Q: The target is dynein light chain roadblock-type 1 from Entomobryomorpha.

Target sequence: MSEKEHKNSGPRIEDLMVVEKVESIIDRISGHKNVEGVIVCDKEGAAIQTTMDNTNTVMYAEGIRNAVIMGTSMVRDCDPTNDLLYIRIGSKKLEMLAHSDPDYLAIVIQSRIKAAKKEVEQNAI

Starting minibinder: MKKKEFLEIKFDNFTIYFKITEEDDEVRVDIMGFKSSSSLEDLLFILEIFEIIVENEDNMEKLIEKLEELVKEYKEKGKNITLKRREE

Co-folded model of the target and the binder:
């Protein structure tokens, strides 16, 4: 019946082309001067692609995934027909943008250069 | 001094609502309510939006121009996408 039973091509060509585009845009985003990193995870929480080292990748991915779980719960408790689409977490030194859907978690880590500079220059006293 | 713009981008199976505010040369973008499908193409589109947000943190009009350019590029590729100002 099948002549090529074990060496069939895997993913569809269109899927491979989109993967290359995703890899390319991740590199472009990480090239912006205020971006510290970009992390994309699958639905199991494993990093598919990251511009950060392993320690930072695990740390941010786990932290953001936990925040998404809690945020999703809160949104659904307020309105069961609603869902979490977006989370933004601001801190003194970093701003983090995250989008979650059933298959992917995408995270962009940004430096708050303007805020950090102002605070550093006025920390005397 | 505070400027606000509301935008809607419709693309395939989801709609993205933006609230864009500019105050003291800082731009804040709040992405509001949409229902998205799970695909690598949707992920790519979201990442392209993230790129525009991170690149244009101090100029709301430039940020909106970049969003309009992104939509135009998708239209030129034959995608079913629209951008319009929301009346809110």
């Amino acid at each position: 019946m099948s002549e090529k039973e074990h060496k069939n091509s895997g993913p569809r060509i269109e899927d491979l082309m989109v993967v290359e585009k995703v890899e390319s845009i991740i590199d472009r985003i990480s090239g912006h001067k205020n971006v510290e990193g970009v992390i994309v995870c699958d639905k199991e929480g494993a990093a598919i692609q990251t511009t950060m080292d392993n320690t930072n990748t695990v740390m941010y991915a786990e932290g953001i995934r936990n925040a998404v779980i809690m945020g999703t719960s809160m949104v659904r408790d307020c309105d069961p027909t609603n869902d979490l689409l977006y989370i933004r977490i601001g801190s003194k030194k970093l701003e983090m943008l995250a989008h979650s859907d059933p298959d992917y978690l995408a995270i962009v880590i940004q430096s708050r250069i303007k805020a950090a500079k102002k605070e550093v220059e006025q920390n005397a006293i | 001094m505070k400027k606000k713009e509301f935008l809607e981008i419709k693309f395939d199976n989801f709609t993205i609502y933006f609230k864009i505010t500019e105050e003291d040369d800082e731009v804040r973008v709040d992405i509001m309510g949409f229902k998205s499908s799970s695909s690598l193409e949707d992920l790519l589109f979201i990442l392209e939006i993230f790129e525009i947000i991170v690149e244009n943190e101090d100029n709301m009009e430039k940020l909106i121009e970049k969003l309009e350019e992104l939509v135009k590029e998708y239209k030129e590729k034959g995608k079913n996408i629209t951008l319009k100002r929301r009346e809110e």

All structures and outcomes here are predictions, with no binding measurements behind them. What does E57R do in the binder?

A: E57R ranks far better and becomes the baseline. The glutamate in this loop hydrogen-bonds to target N34 and Q110. Arginine keeps a bond to Q110, lies against target I113 and forms a salt bridge with target E95, which probably accounts for much of the gain. Binder E26 also picks up a bridge to target R112.

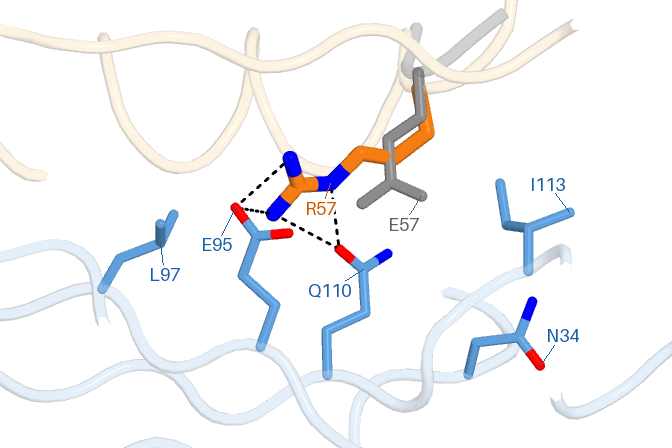
E57R, with the old side chain in gray, the new one in orange, and target residues including E95, Q110 and I113 in blue. Only one of the repeated predictions is pictured each time, with dashes for its possible hydrogen bonds; the description keeps to bonds found in a majority of the models.

Q: What about L47M, in the binder's first helix?

A: Computed binding goes down, so leucine stays. Both side chains touch target I25 and I29, and methionine also reaches V40 and A106. Those extra contacts leave the drop unexplained.

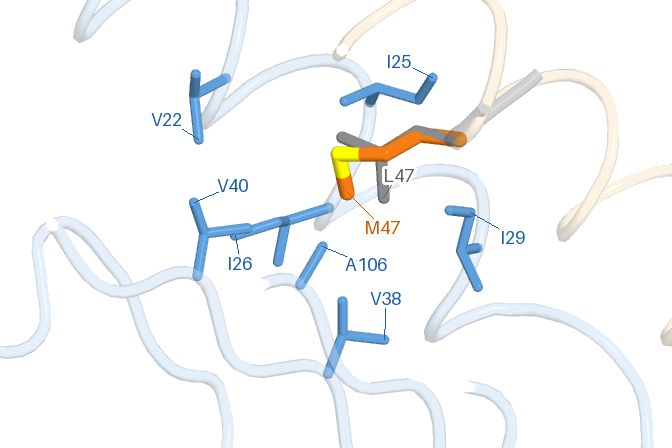
L47M among target I25, I29, V40 and A106.

Q: And E51R, one turn along?

A: It scores far below the baseline. Glutamate forms a salt bridge with target R28, whereas arginine sets a positive charge beside it. Repulsion is the likely cause, and the binder shifts position.

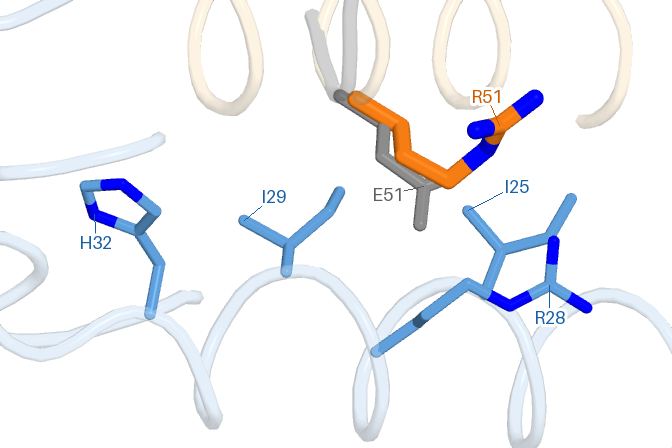
E51R beside target R28 and I29.

Q: How does R57S fare?

A: It is predicted to be very harmful. Serine makes no lasting contact, apparently being too short to replace arginine's interactions with target E95, Q110 and I113.

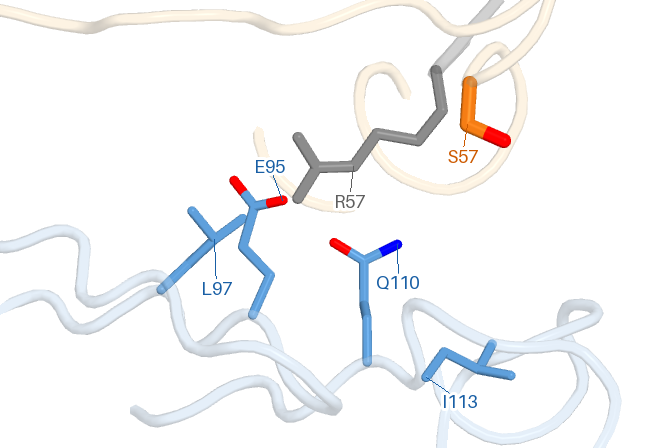
R57S with target E95, Q110 and I113.

Q: What happens with I31V/S38K/R57D?

A: This design is much less likely to bind, by the model. In the baseline, I31 touches target Y86, S38 meets target D101 and D103, and R57 pairs with target E95. Aspartate might repel E95, but the variant cannot be placed reliably, and no single change can be blamed.

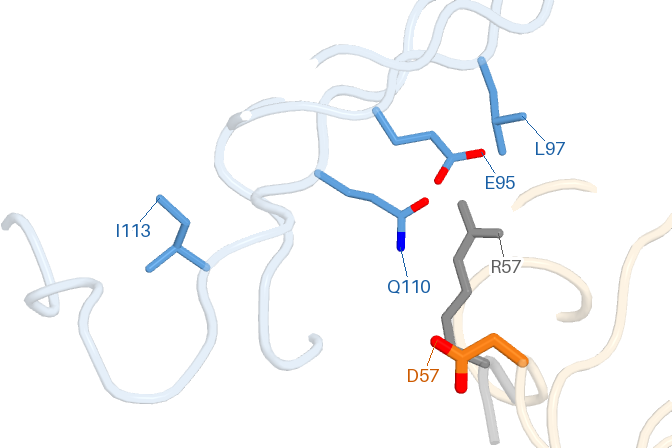
R57D with target E95, L97, Q110 and I113.

Q: What does I53E do in the first helix?

A: It ranks far worse. Isoleucine rests against target L97, while glutamate forms a salt bridge with target R88 in a different binding arrangement. The new pairing seems a poor trade for the hydrophobic fit.

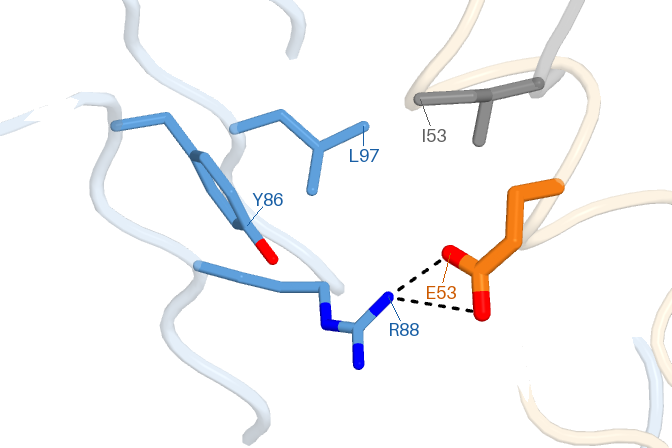
I53E with target Y86, R88 and L97.

Q: And F34L, on the binder's third strand?

A: It is predicted to be harmless, with no real gain, so the baseline stands. Phenylalanine leans on target N82 and leucine only grazes it, suggesting that this contact matters little.

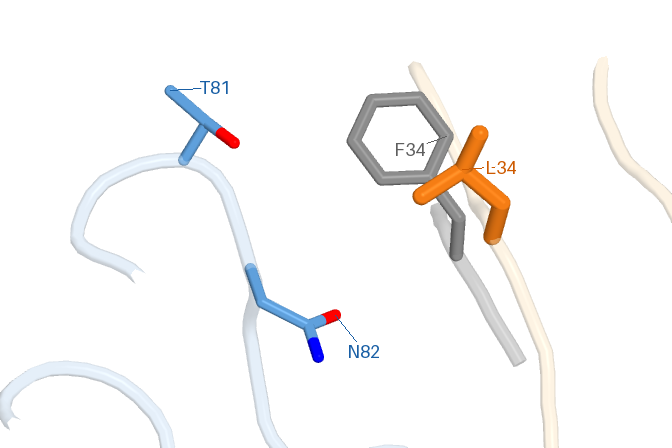
F34L near target T81 and N82.

Q: How about E26S, on the same strand?

A: Computed binding falls sharply. Glutamate sits near the like charge of target E95 but bridges to target R112, whereas serine has no stable partner. Binder V29 also loses its backbone hydrogen bond to target Y86, so the glutamate may help hold the strand in place.

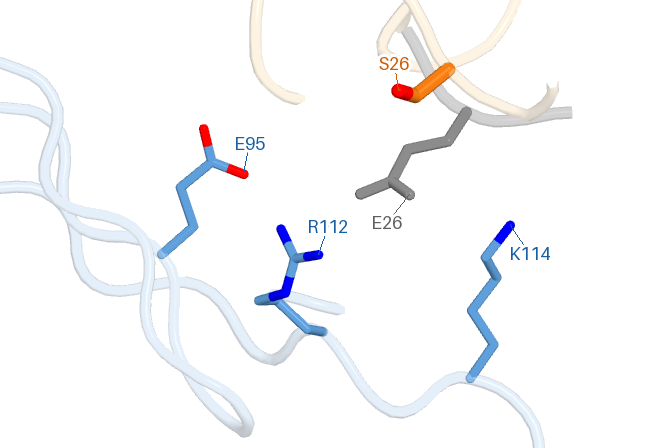
E26S with target E95, R112 and K114.

Q: What comes of D30A?

A: The design scores far below the baseline. Alanine cannot make aspartate's salt bridge with target R88, and the neighboring backbone bond to target Y86 disappears again. This looks like a second acidic anchor for the strand.

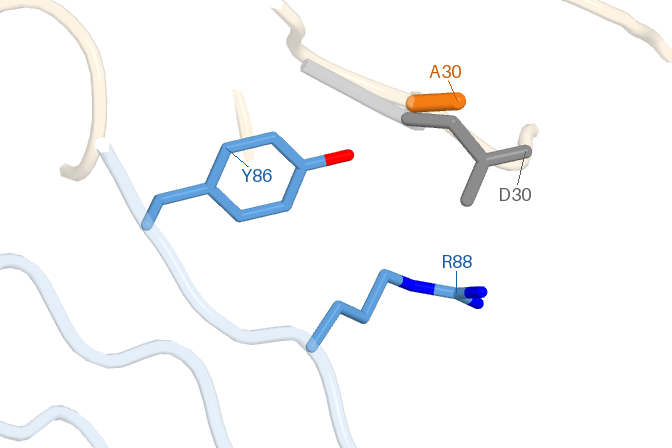
D30A beside target Y86 and R88.

Q: What about E41I/L47W/E48L?

A: Together they are predicted to be very harmful. In the baseline helix, E41 touches target V18, L47 meets target I25 and I29, and E48 also meets I25. Tryptophan may be too bulky here, but with three changes and no trustworthy model of the complex, that is a guess.

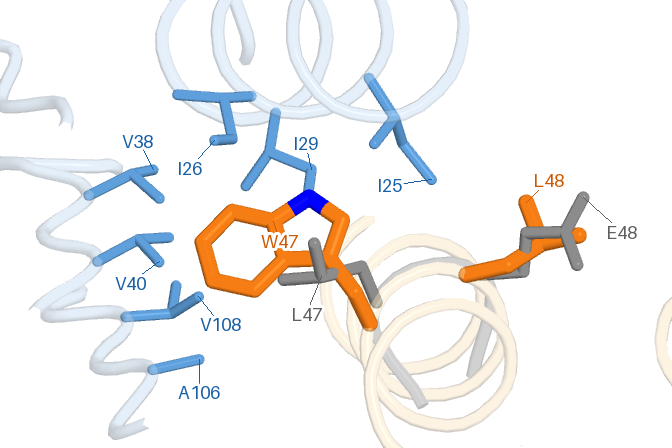
L47W and E48L laid onto the earlier design's pose, near target I25, I26 and I29.

Q: How does I46H compare?

A: It ranks far worse. Isoleucine sits on the helix against target H99. Histidine keeps that contact and adds a hydrogen bond to target Y86, but the binder's strand loses its backbone bond to Y86 and its bridge to target R112. The polar ring may unsettle the strand.

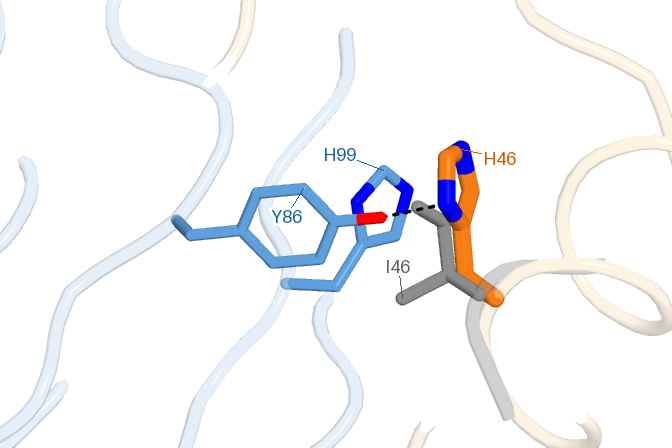
I46H with target Y86 and H99.

Q: And M32S, on the third strand?

A: Computed binding goes up, making this the new baseline. Methionine has no consistent contact, and serine only brushes target L85. Binder L47 gains a contact with target I26, so the helix may seat better, though the local contacts explain little.

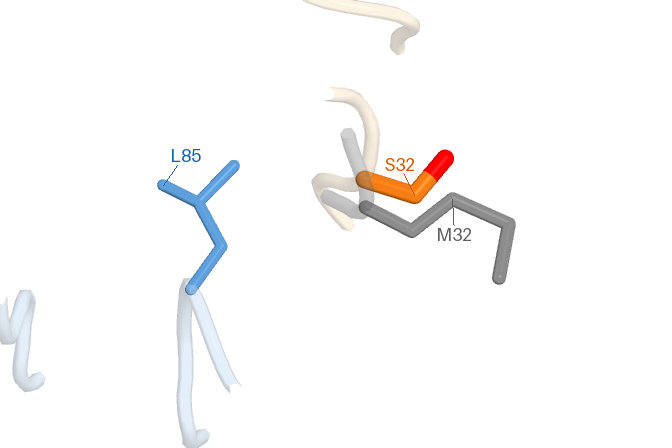
M32S near target L85.

Q: What does F50W/E55A/D58N do?

A: It makes binding much less likely in the model. The helix's F50 nestles among target Y86, L97, A98, H99 and V108, and tryptophan keeps all but Y86. Binder position 55 still touches target H32, and 58 has no regular partner either way. The strand loses its bonds to target Y86 and R112, perhaps because of the larger ring, though the changes cannot be separated.

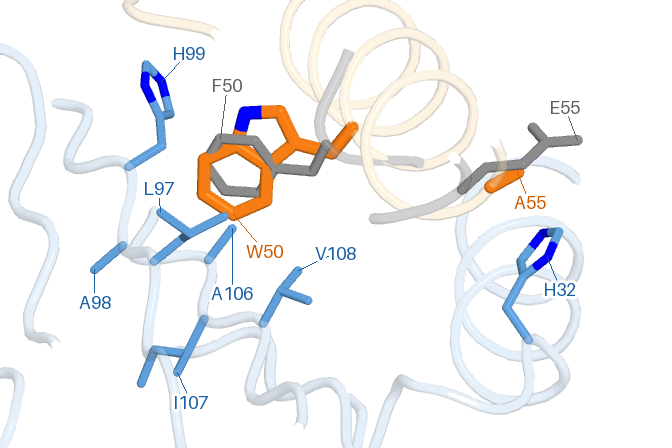
F50W and E55A with target H32, L97, H99 and V108.

Q: What about R57D alone?

A: It scores far below the baseline. Aspartate loses arginine's contacts with target E95, Q110 and I113. Taken with serine and the original glutamate, this suggests that the site favors both reach and positive charge.

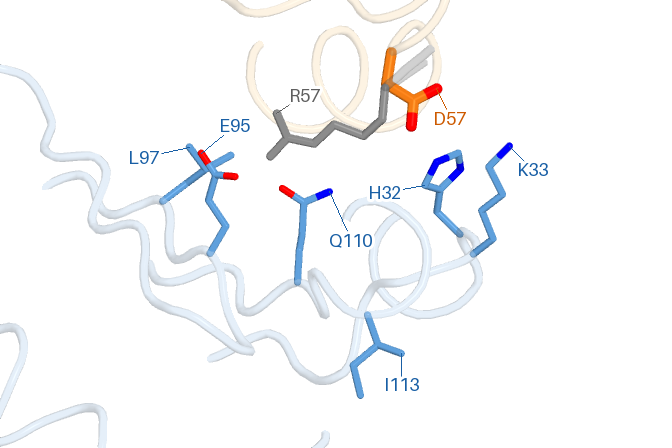
R57D with target E95, Q110 and I113.

Q: How does I53E fare now that the binder carries M32S?

A: Again it ranks far worse. Glutamate keeps isoleucine's contact with target L97 this time, but binder V54 and R57 lose their hydrogen bonds to target Q110. Placing a charge against leucine is probably costly.

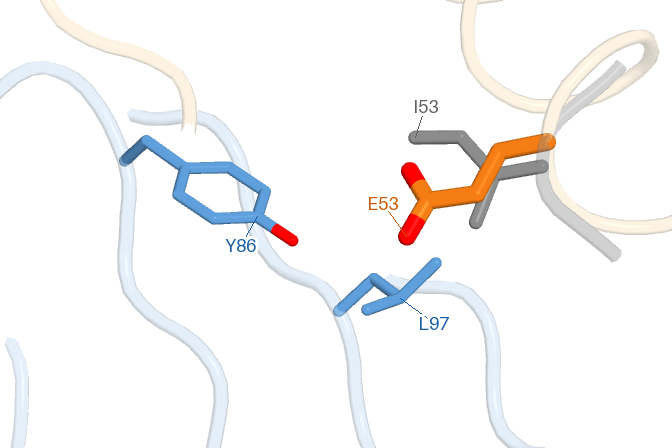
I53E beside target Y86 and L97.

Q: And F50V/V54I/D58E?

A: Computed binding drops steeply. Valine at 50 touches only target I29, giving up phenylalanine's broad patch. Isoleucine at 54 meets target H32 in place of V35 and Q110, while 58 still makes no lasting contact. Losing the ring is a plausible cause, but it is not isolated here.

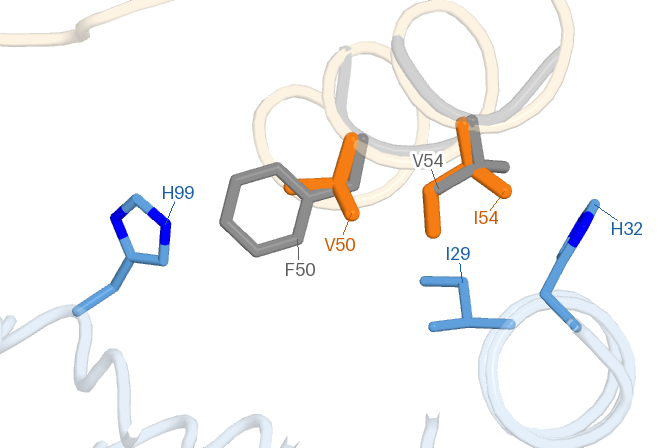
V54I and F50V with target I29, H32 and H99, the old binder laid onto the new pose.

Q: What happens with R28M, on the binder's third strand?

A: It ranks about the same and is not kept. Arginine lies against target R88 despite their shared charge, and methionine hardly reaches it. Lost packing and relieved repulsion may cancel.

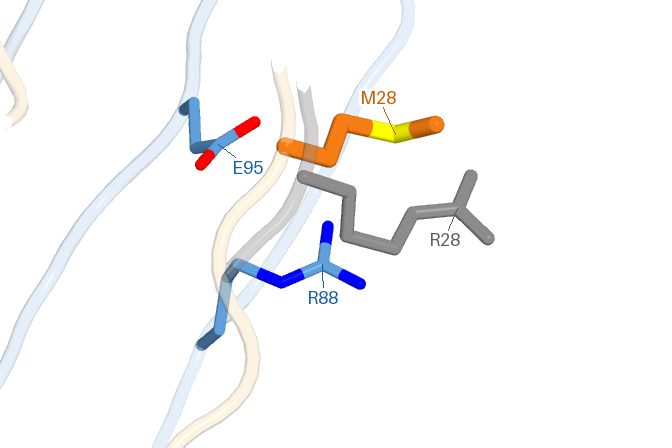
Binder change R28M near target R88 and E95.

Q: How about E51D/K77E/L83I?

A: This combination is predicted to be helpful and is kept. Aspartate at 51 preserves the bridge to target R28, adding a hydrogen bond to target H32 and contact with I25. K77E, in the second helix, removes a positive charge near target K21. Position 83, on the fourth strand, has no regular contact before or after. Either of the first two changes could help, but their shares are unknown.

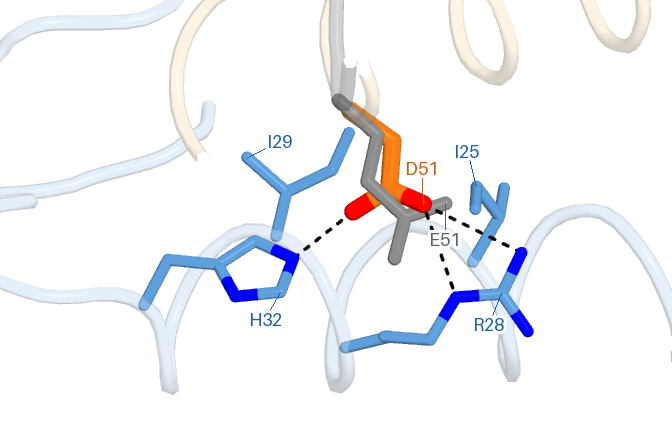
E51D with target I25, R28, I29 and H32.

Q: Which design ranks best overall?

A: The one carrying M32S/E51D/E57R/K77E/L83I, which scores far above the start and has a confidently predicted interface.

Final sequence: MKKKEFLEIKFDNFTIYFKITEEDDEVRVDISGFKSSSSLEDLLFILEIFDIIVENRDNMEKLIEKLEELVKEYKEEGKNITIKRREE

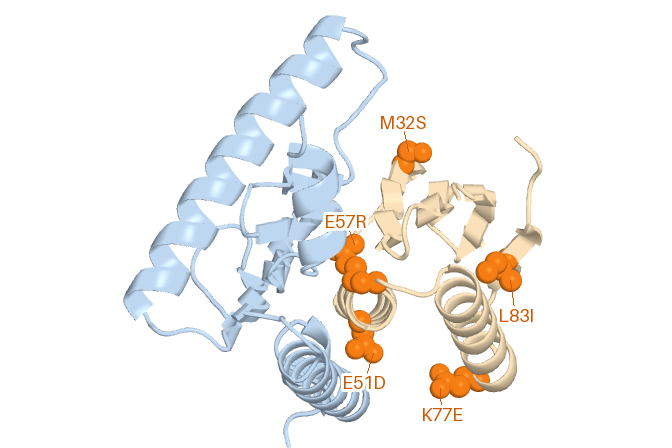
The final complex, with the target in pale blue, the binder in pale orange and side chains that differ from the start as orange spheres.

Q: What does this target want from a binder?

A: The predictions favor a helix with a hydrophobic face. Binder L40, L44 and L47 line the target helix from V18 to I29, while I46, F50, I53 and V54 cover target strand residues including L97, H99 and Q110. Leucine is preferred at 47 and isoleucine at 46 and 53. Phenylalanine looks suitable at 50, though its replacements appear only alongside other changes.

Around that face, the model favors complementary charges: binder R57 for target E95, and acidic binder residues at 26, 30 and 51 for target R112, R88 and R28, respectively. Serine is preferred to methionine at binder position 32, while 28 tolerates methionine and 34 leucine.

The predictions argue against removing those salt bridges, facing target R28 with a positive charge, or putting polar side chains at binder positions 46 and 53, even when they offer a new hydrogen bond or salt bridge.